# Side-chain changes in a minibinder against a bacterial response regulator receiver domain

The target is a bacterial response regulator receiver domain-containing protein.

Target sequence: MKDQIQPLQILLLEDDDADVKAVQRTFKKAKIANPIIRAVDGVEGLEILRGTNGREKLNMPYLVLVDLNMPRMGGIDFIRELRADEELKKTIVFILTTSKSQEDKAKAYDLNVAGYIVKEVAGQDFLRLVELVDAYWRIVELPD

Starting minibinder sequence: PRYRPPTIIIEPDDEKGVYRATFIYWPRGAKEPRVKILEVPKEEGVREFYSRVYEVRRELFALM

Here is the predicted structure of the unmutated complex.
Amino acid sequence: MKDQIQPLQILLLEDDDADVKAVQRTFKKAKIANPIIRAVDGVEGLEILRGTNGREKLNMPYLVLVDLNMPRMGGIDFIRELRADEELKKTIVFILTTSKSQEDKAKAYDLNVAGYIVKEVAGQDFLRLVELVDAYWRIVELPD
Amino acid sequence: PRYRPPTIIIEPDDEKGVYRATFIYWPRGAKEPRVKILEVPKEEGVREFYSRVYEVRRELFALM
Repeated sequence: MKDQIQPLQILLLEDDDADVKAVQRTFKKAKIANPIIRAVDGVEGLEILRGTNGREKLNMPYLVLVDLNMPRMGGIDFIRELRADEELKKTIVFILTTSKSQEDKAKAYDLNVAGYIVKEVAGQDFLRLVELVDAYWRIVELPD
Repeated sequence: PRYRPPTIIIEPDDEKGVYRATFIYWPRGAKEPRVKILEVPKEEGVREFYSRVYEVRRELFALM
């Protein structure tokens, strides 16, 4: 019995370099080896997921962490594009954002996101939500 | 496999002084979503808050 499920890749959509560096430092500090692939907005995110515009396509397993406020294509519009794409519509999405607005929360719910996390509360522990997503797909936390 | 995992909203509520997790989920056979709310005083810290979030998530997952 060898070869477990590959580590989950994290596609991080975030336009603020300081926030990206903070996330990367948090992963390193927590000794989390999951690869982080950064996109600056929803357009670049889609190019990575689709392997278009010269980008190498990101292969499963992965999930998306997305901020709502980004240039060109924000997080809500990005998720709408995912849900409209037959190959991407089941993509697991967590929103990590400063927005506390009820409108944004309602839109996120309607788009079937796995989580909506206000950055103030994220801390290092939000990564266990990522692990629970893996267990939903019958990976690490529920060995048979 | 299930294609609709629970949705979890995690946010602070500064007026009540709590961290809040709102779980929206579908128990086996349910036609409508159910909602569970967990609130933990901020004084208990983010680590304790997430510990309880994970306990609730596991309990709800068993119902689906």

Every structure and outcome described here comes from computational prediction, and none has been measured in an experiment.

## 1. R2F

The first round applies R2F to the starting binder, which serves as the template until a variant surpasses it, and predicted affinity is essentially unchanged. Binder position 2 lies in a loop near the N-terminus, where neither arginine nor phenylalanine makes a lasting contact with the target. Exchanging a charge for an aromatic ring probably matters little when neither has a partner.

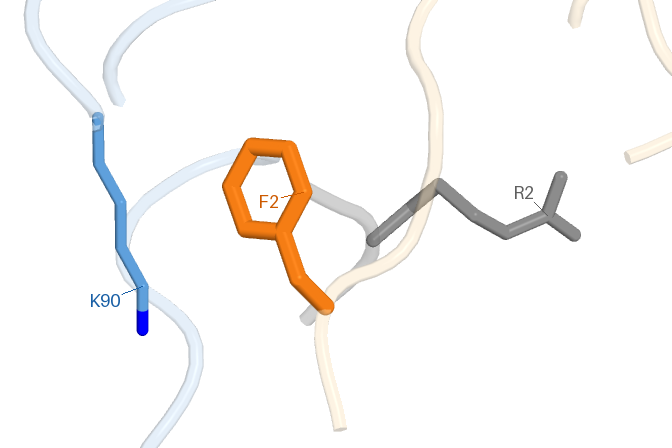
R2F near target K90, with the old binder laid onto the new pose, the old side chain in gray, the new one in orange and the target residue in blue. Only one of the repeated predictions is pictured each time, with dashes for its possible hydrogen bonds; the text counts only contacts that most of the models share.

## 2. E11M

With E11M, predicted affinity falls sharply. In the template, E11 sits on the binder's first strand, lies against target K105 and V118, and forms a salt bridge with that lysine. The variant cannot be placed on the target with confidence, so its contacts are unknown. Methionine retains a long side chain but has no charge, which suggests that the ion pair is important. The template keeps E11.

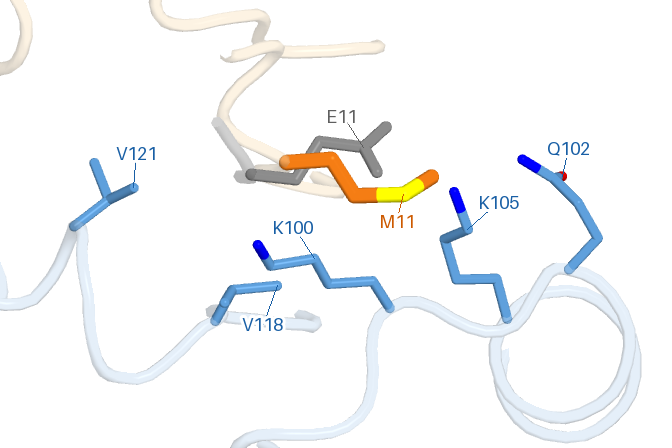
E11M, with the variant laid onto the earlier design's pose, near target K100, Q102, K105 and V118.

## 3. T7W

Predicted affinity falls with T7W. The threonine, on the binder's first strand, hydrogen bonds to the backbone of target V113. Tryptophan gives up that bond and instead spreads across target A108, Y109 and the stretch from V113 to Y116. The broader contact apparently does not repay the loss of a well-placed polar group or the cost of accommodating a large ring, and the change is dropped.

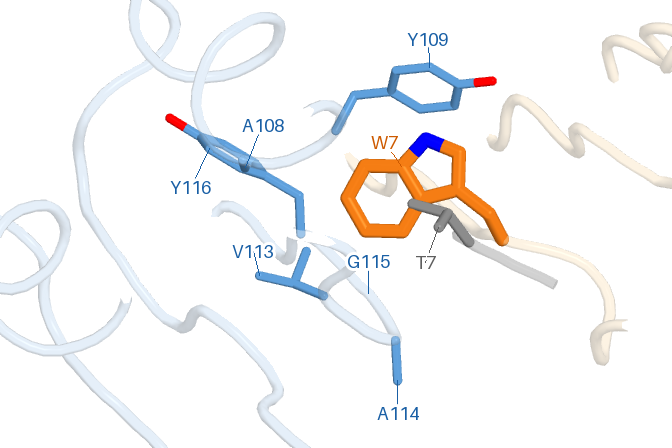
T7W beside target A108, Y109 and V113 to Y116.

## 4. P6S

This round introduces P6S, and predicted affinity rises. In the loop just before the binder's first strand, proline only grazes target A114, and serine is in similarly faint contact with target V113 and A114. Such marginal contacts do not explain the gain. One possibility is that removing proline, which restricts the backbone and lacks an amide hydrogen, lets the neighbouring strand settle more easily. The S6 variant becomes the template.

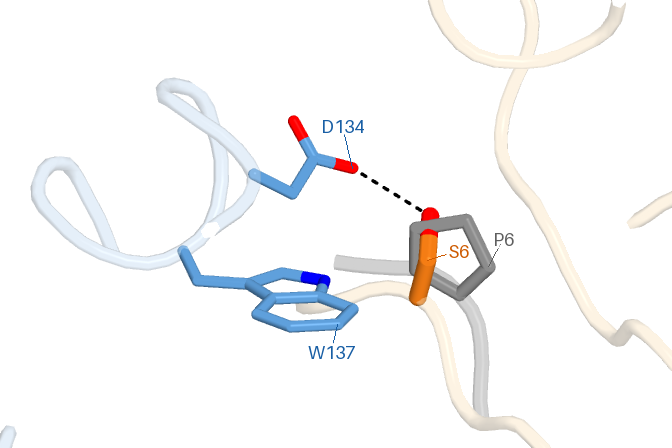
P6S, shown with target D134 and W137.

## 5. K42F

K42F lowers predicted affinity. From a binder loop, K42 forms a salt bridge with target E120, whereas phenylalanine finds no consistent partner on the target. The likely cost is the loss of a favorable charge pair with no nonpolar packing in return. K42 stays in the template.

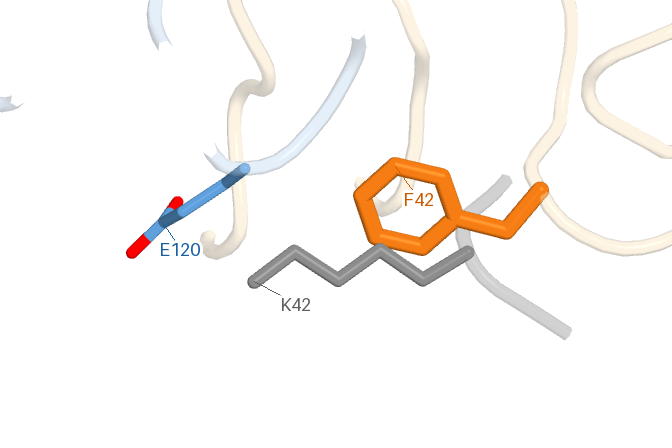
K42F and target E120.

## 6. Y50F

After Y50F, predicted affinity falls steeply. Y50, on the binder's helix, rests against target V121. Phenylalanine keeps that contact and adds target R128, while binder F61 gains a contact with target V140, so the packing does not account for the loss. The missing hydroxyl is the natural suspect. Y50 hydrogen bonds to the backbone of target V121 in the starting design, but that bond is not seen in the current template, which leaves this explanation tentative. The tyrosine is retained.

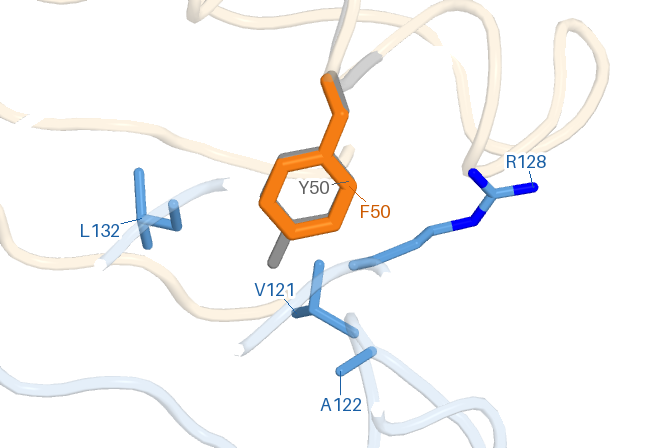
Y50F, with the old binder laid onto the new pose, among target V121, A122, R128 and L132.

## 7. I9L

The change I9L brings a fall in predicted affinity. At this position on the binder's first strand, both isomers lie against target K105 and Y116, so their partners offer no explanation. Isoleucine branches at its β-carbon and generally favors a strand conformation more than leucine does. That preference, or a finer difference in fit, may be responsible. The template keeps I9.

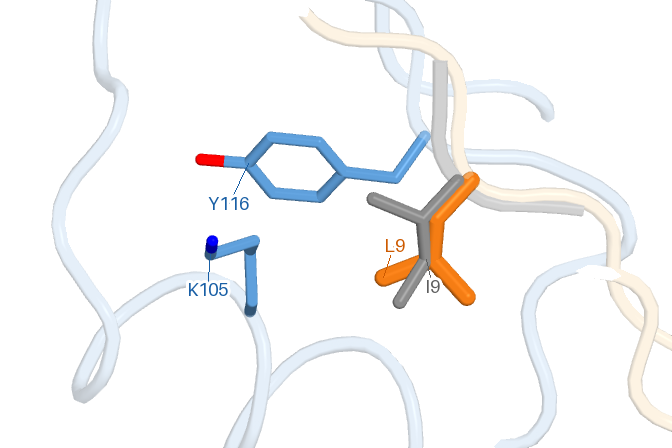
I9L with target K105 and Y116.

## 8. Y50I

Y50I produces a large fall in predicted affinity. Where the binder's tyrosine reaches target V121, the shorter isoleucine makes no sustained contact with the target, and its β-branching is also less suited to a helix. Taken with Y50F, the result suggests that hydrophobicity alone is insufficient and that the position benefits from a hydroxyl held at the end of a ring. The change is discarded.

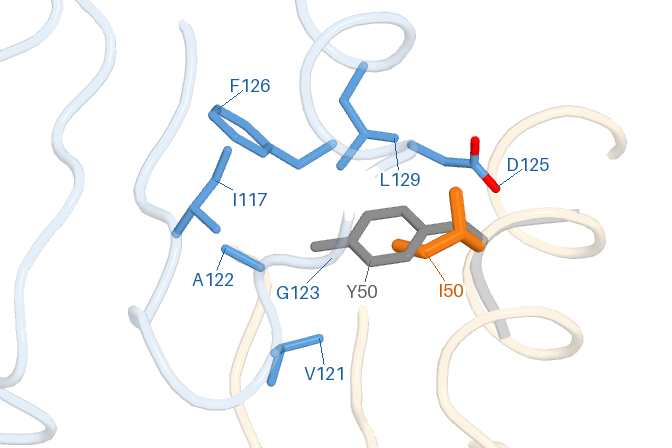
Y50I, shown with target I117, V121, D125, F126 and L129.

## 9. P12L

Predicted affinity falls far below the template's with P12L. Proline, at the end of the binder's first strand, nestles among target K100, V118, E120 and V121. No reliable bound arrangement emerges for the leucine variant. The compact ring may fit a space that a longer side chain cannot, and it may also hold the backbone in a useful shape. P12 is kept.

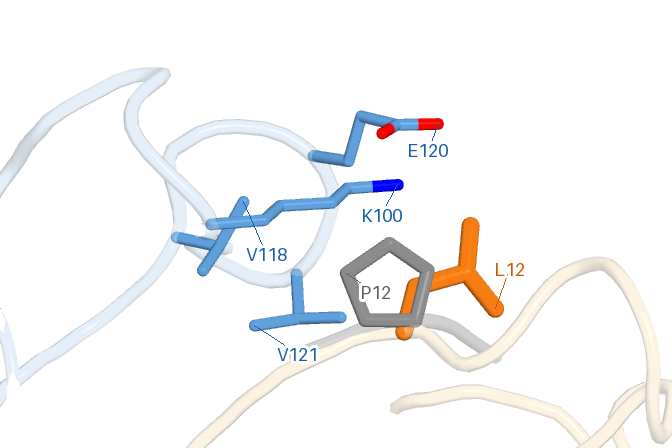
P12L among target K100, V118, E120 and V121.

## 10. I10W

This round tests I10W, and predicted affinity falls sharply. I10 lies in the middle of the binder's first strand, where its backbone hydrogen bonds to the backbones of target Y116 and V118 and its side chain meets target I117 and V121. With tryptophan, the position of the binder becomes uncertain. An indole ring is plausibly too large to fit while the strands remain close enough to pair. The template is unchanged.

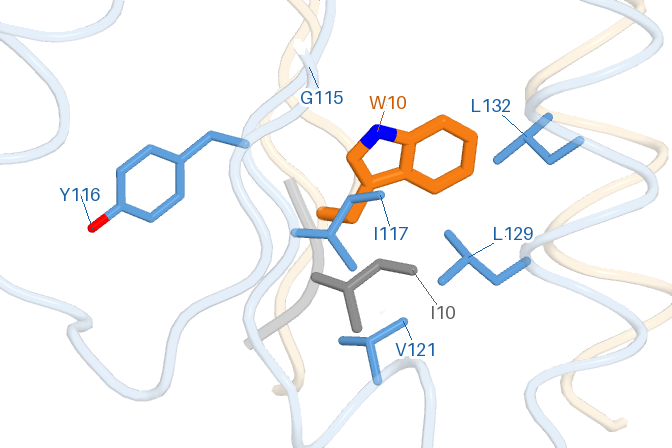
I10W near target Y116, I117, V121, L129 and L132.

## 11. I10F

With I10F, predicted affinity again falls steeply. The variant has no dependable placement, so it is unclear whether the pairing with target Y116 and V118 or the packing against target I117 and V121 survives. Phenylalanine is smaller than tryptophan, but both are rigid, flat and unbranched at the β-carbon. Their shared outcome suggests that this site needs a compact aliphatic shape, and I10 stays.

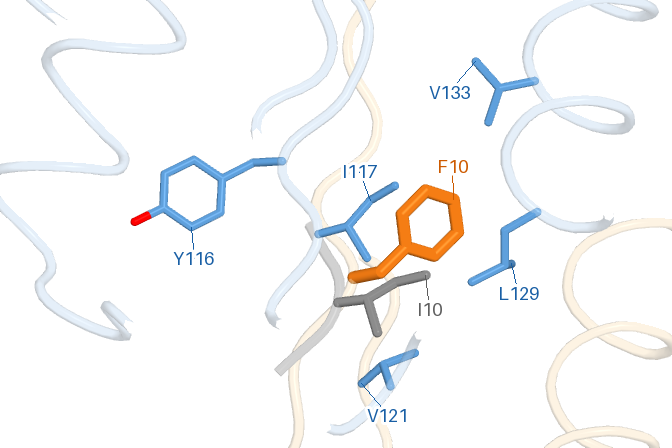
I10F near target Y116, I117, V121, L129 and V133.

## 12. R2H

R2H leaves predicted affinity about where it was. Histidine, like the arginine it replaces in the binder's N-terminal loop, has no persistent contact with the target. This agrees with R2F in suggesting a position that contributes little to the interface. The template retains R2.

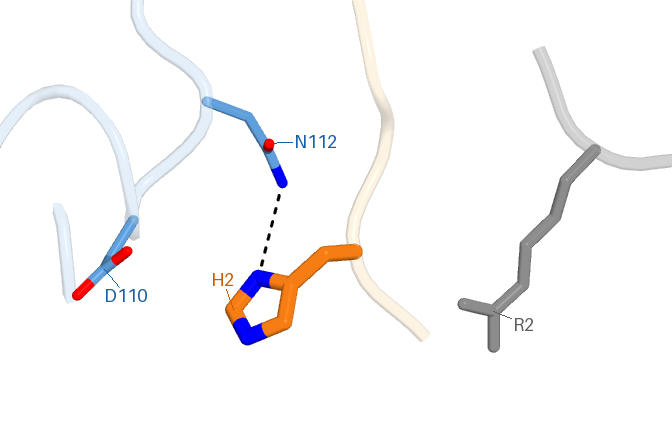
R2H, with the old binder laid onto the new pose, near target D110 and N112.

## 13. R2K

Predicted affinity holds roughly level with R2K. Arginine has no stable partner here, and lysine just brushes target D144. Elsewhere, binder Y3 gains a contact with target W137, and binder I8 gains one with target L129. These additions bring no clear benefit, a reminder that new contacts in a model need not make a better design. The change is not carried forward.

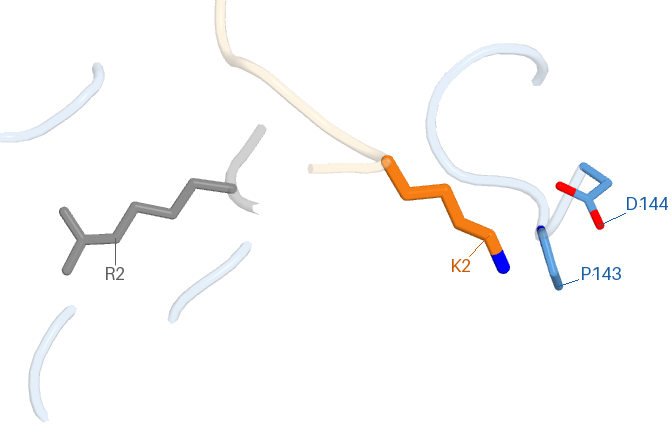
R2K, with the old binder laid onto the new pose, beside target P143 and D144.

## 14. P12F

P12F causes a large fall in predicted affinity. The binder's proline sits against target K100, V118, E120 and V121, while the phenylalanine variant yields no trustworthy complex. Both an aliphatic and an aromatic replacement have now fared poorly. Each adds bulk and also releases proline's backbone constraint, so the two possible causes cannot be separated. P12 remains in the template.

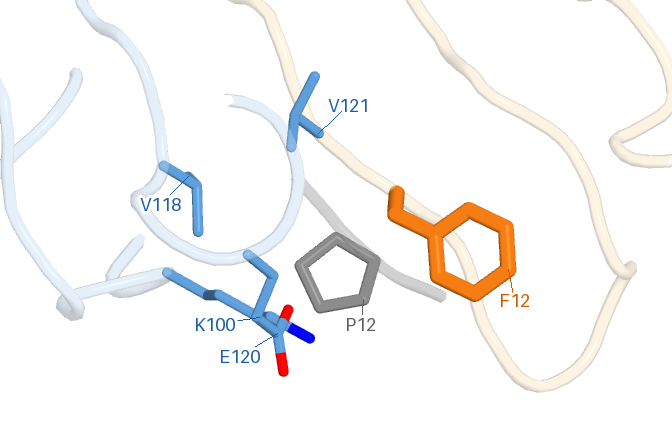
P12F among target K100, V118, E120 and V121.

## 15. S6L

With S6L, predicted affinity rises. Serine in this binder loop lightly touches target V113 and A114, and leucine makes equally slight contact with target A114 and Y136. The salt bridge between binder D14 and target K100 also disappears, so the contacts give no clear reason for the gain. Like serine, leucine avoids proline's backbone restriction, and it may additionally suit the nonpolar surface near target Y136. The L6 variant becomes the template.

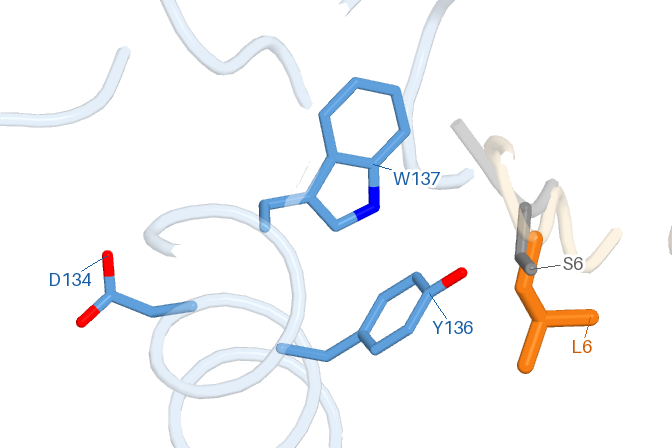
S6L beside target D134, Y136 and W137.

## 16. R57M

R57M raises predicted affinity. On the binder's helix, R57 lies against target L132 and hydrogen bonds to its backbone. Methionine loses that bond but contacts L132, A135 and Y136 along a target helix. A flexible, uncharged side chain probably suits this largely hydrophobic face better than a guanidinium group does.

Other contacts shift as well. Binder L6 gains a backbone hydrogen bond to target Y136, and binder Y50 now meets target L129 and L132. Meanwhile, binder E11 loses its packing against target K105, and binder Y54 loses its packing against target L132. The benefit may therefore include a wider adjustment of the interface. M57 joins the template.

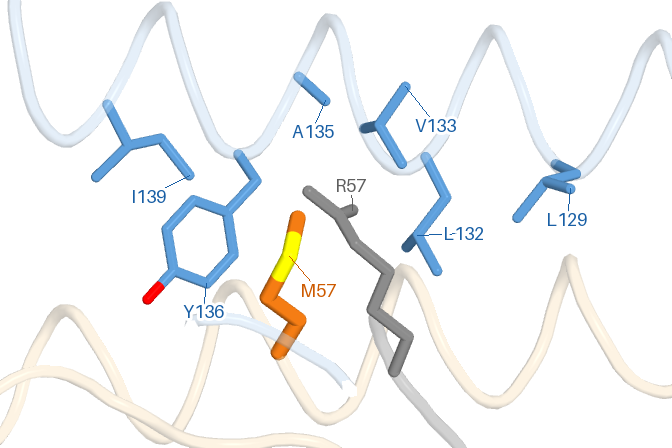
R57M with target L129, L132, A135, Y136 and I139.

## The resulting design

The best design is the template after round 16. It differs from the start by P6L, reached by way of serine, and by R57M. Its predicted affinity is far higher than that of the starting binder, and its interface is modelled with confidence.

Final sequence: PRYRPLTIIIEPDDEKGVYRATFIYWPRGAKEPRVKILEVPKEEGVREFYSRVYEVMRELFALM

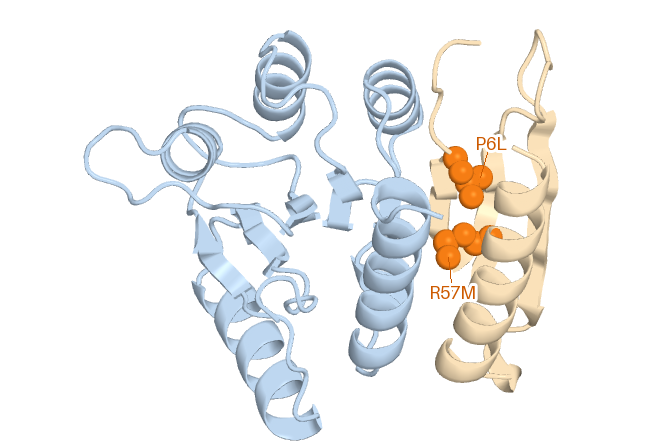
The whole final complex, with the target in pale blue, the binder in pale orange and the side chains from P6L and R57M as orange spheres.

## What this target wants from a binder

The predictions favor a binder strand that pairs with the target's backbone, through binder I8 and I10 opposite target A114, Y116 and V118. Along this strand they prefer a small hydrogen-bonding residue at position 7, isoleucine at 9 and 10, an acid at 11 facing target K105, and proline at 12. A positive charge at binder position 42 is also favored over phenylalanine, although its salt bridge to target E120 is not seen in the final model.

The binder's helix supplies the other main surface. Here the predictions favor tyrosine at 50, against target R128, L129 and L132, and a flexible nonpolar residue at 57, against target L132, A135 and Y136. Binder V53, Y54 and F61 extend this packing but are untested. In the binder's N-terminal loop, position 6 does best with leucine, followed by serine and then proline, while position 2 is indifferent to the residues tried.

The predictions argue most strongly against aromatic rings at binder position 10, larger residues at 12, and loss of the charge at 11 or the tyrosine at 50. Added hydrophobicity appears to help only where it fits the target's surface without disturbing the paired strand.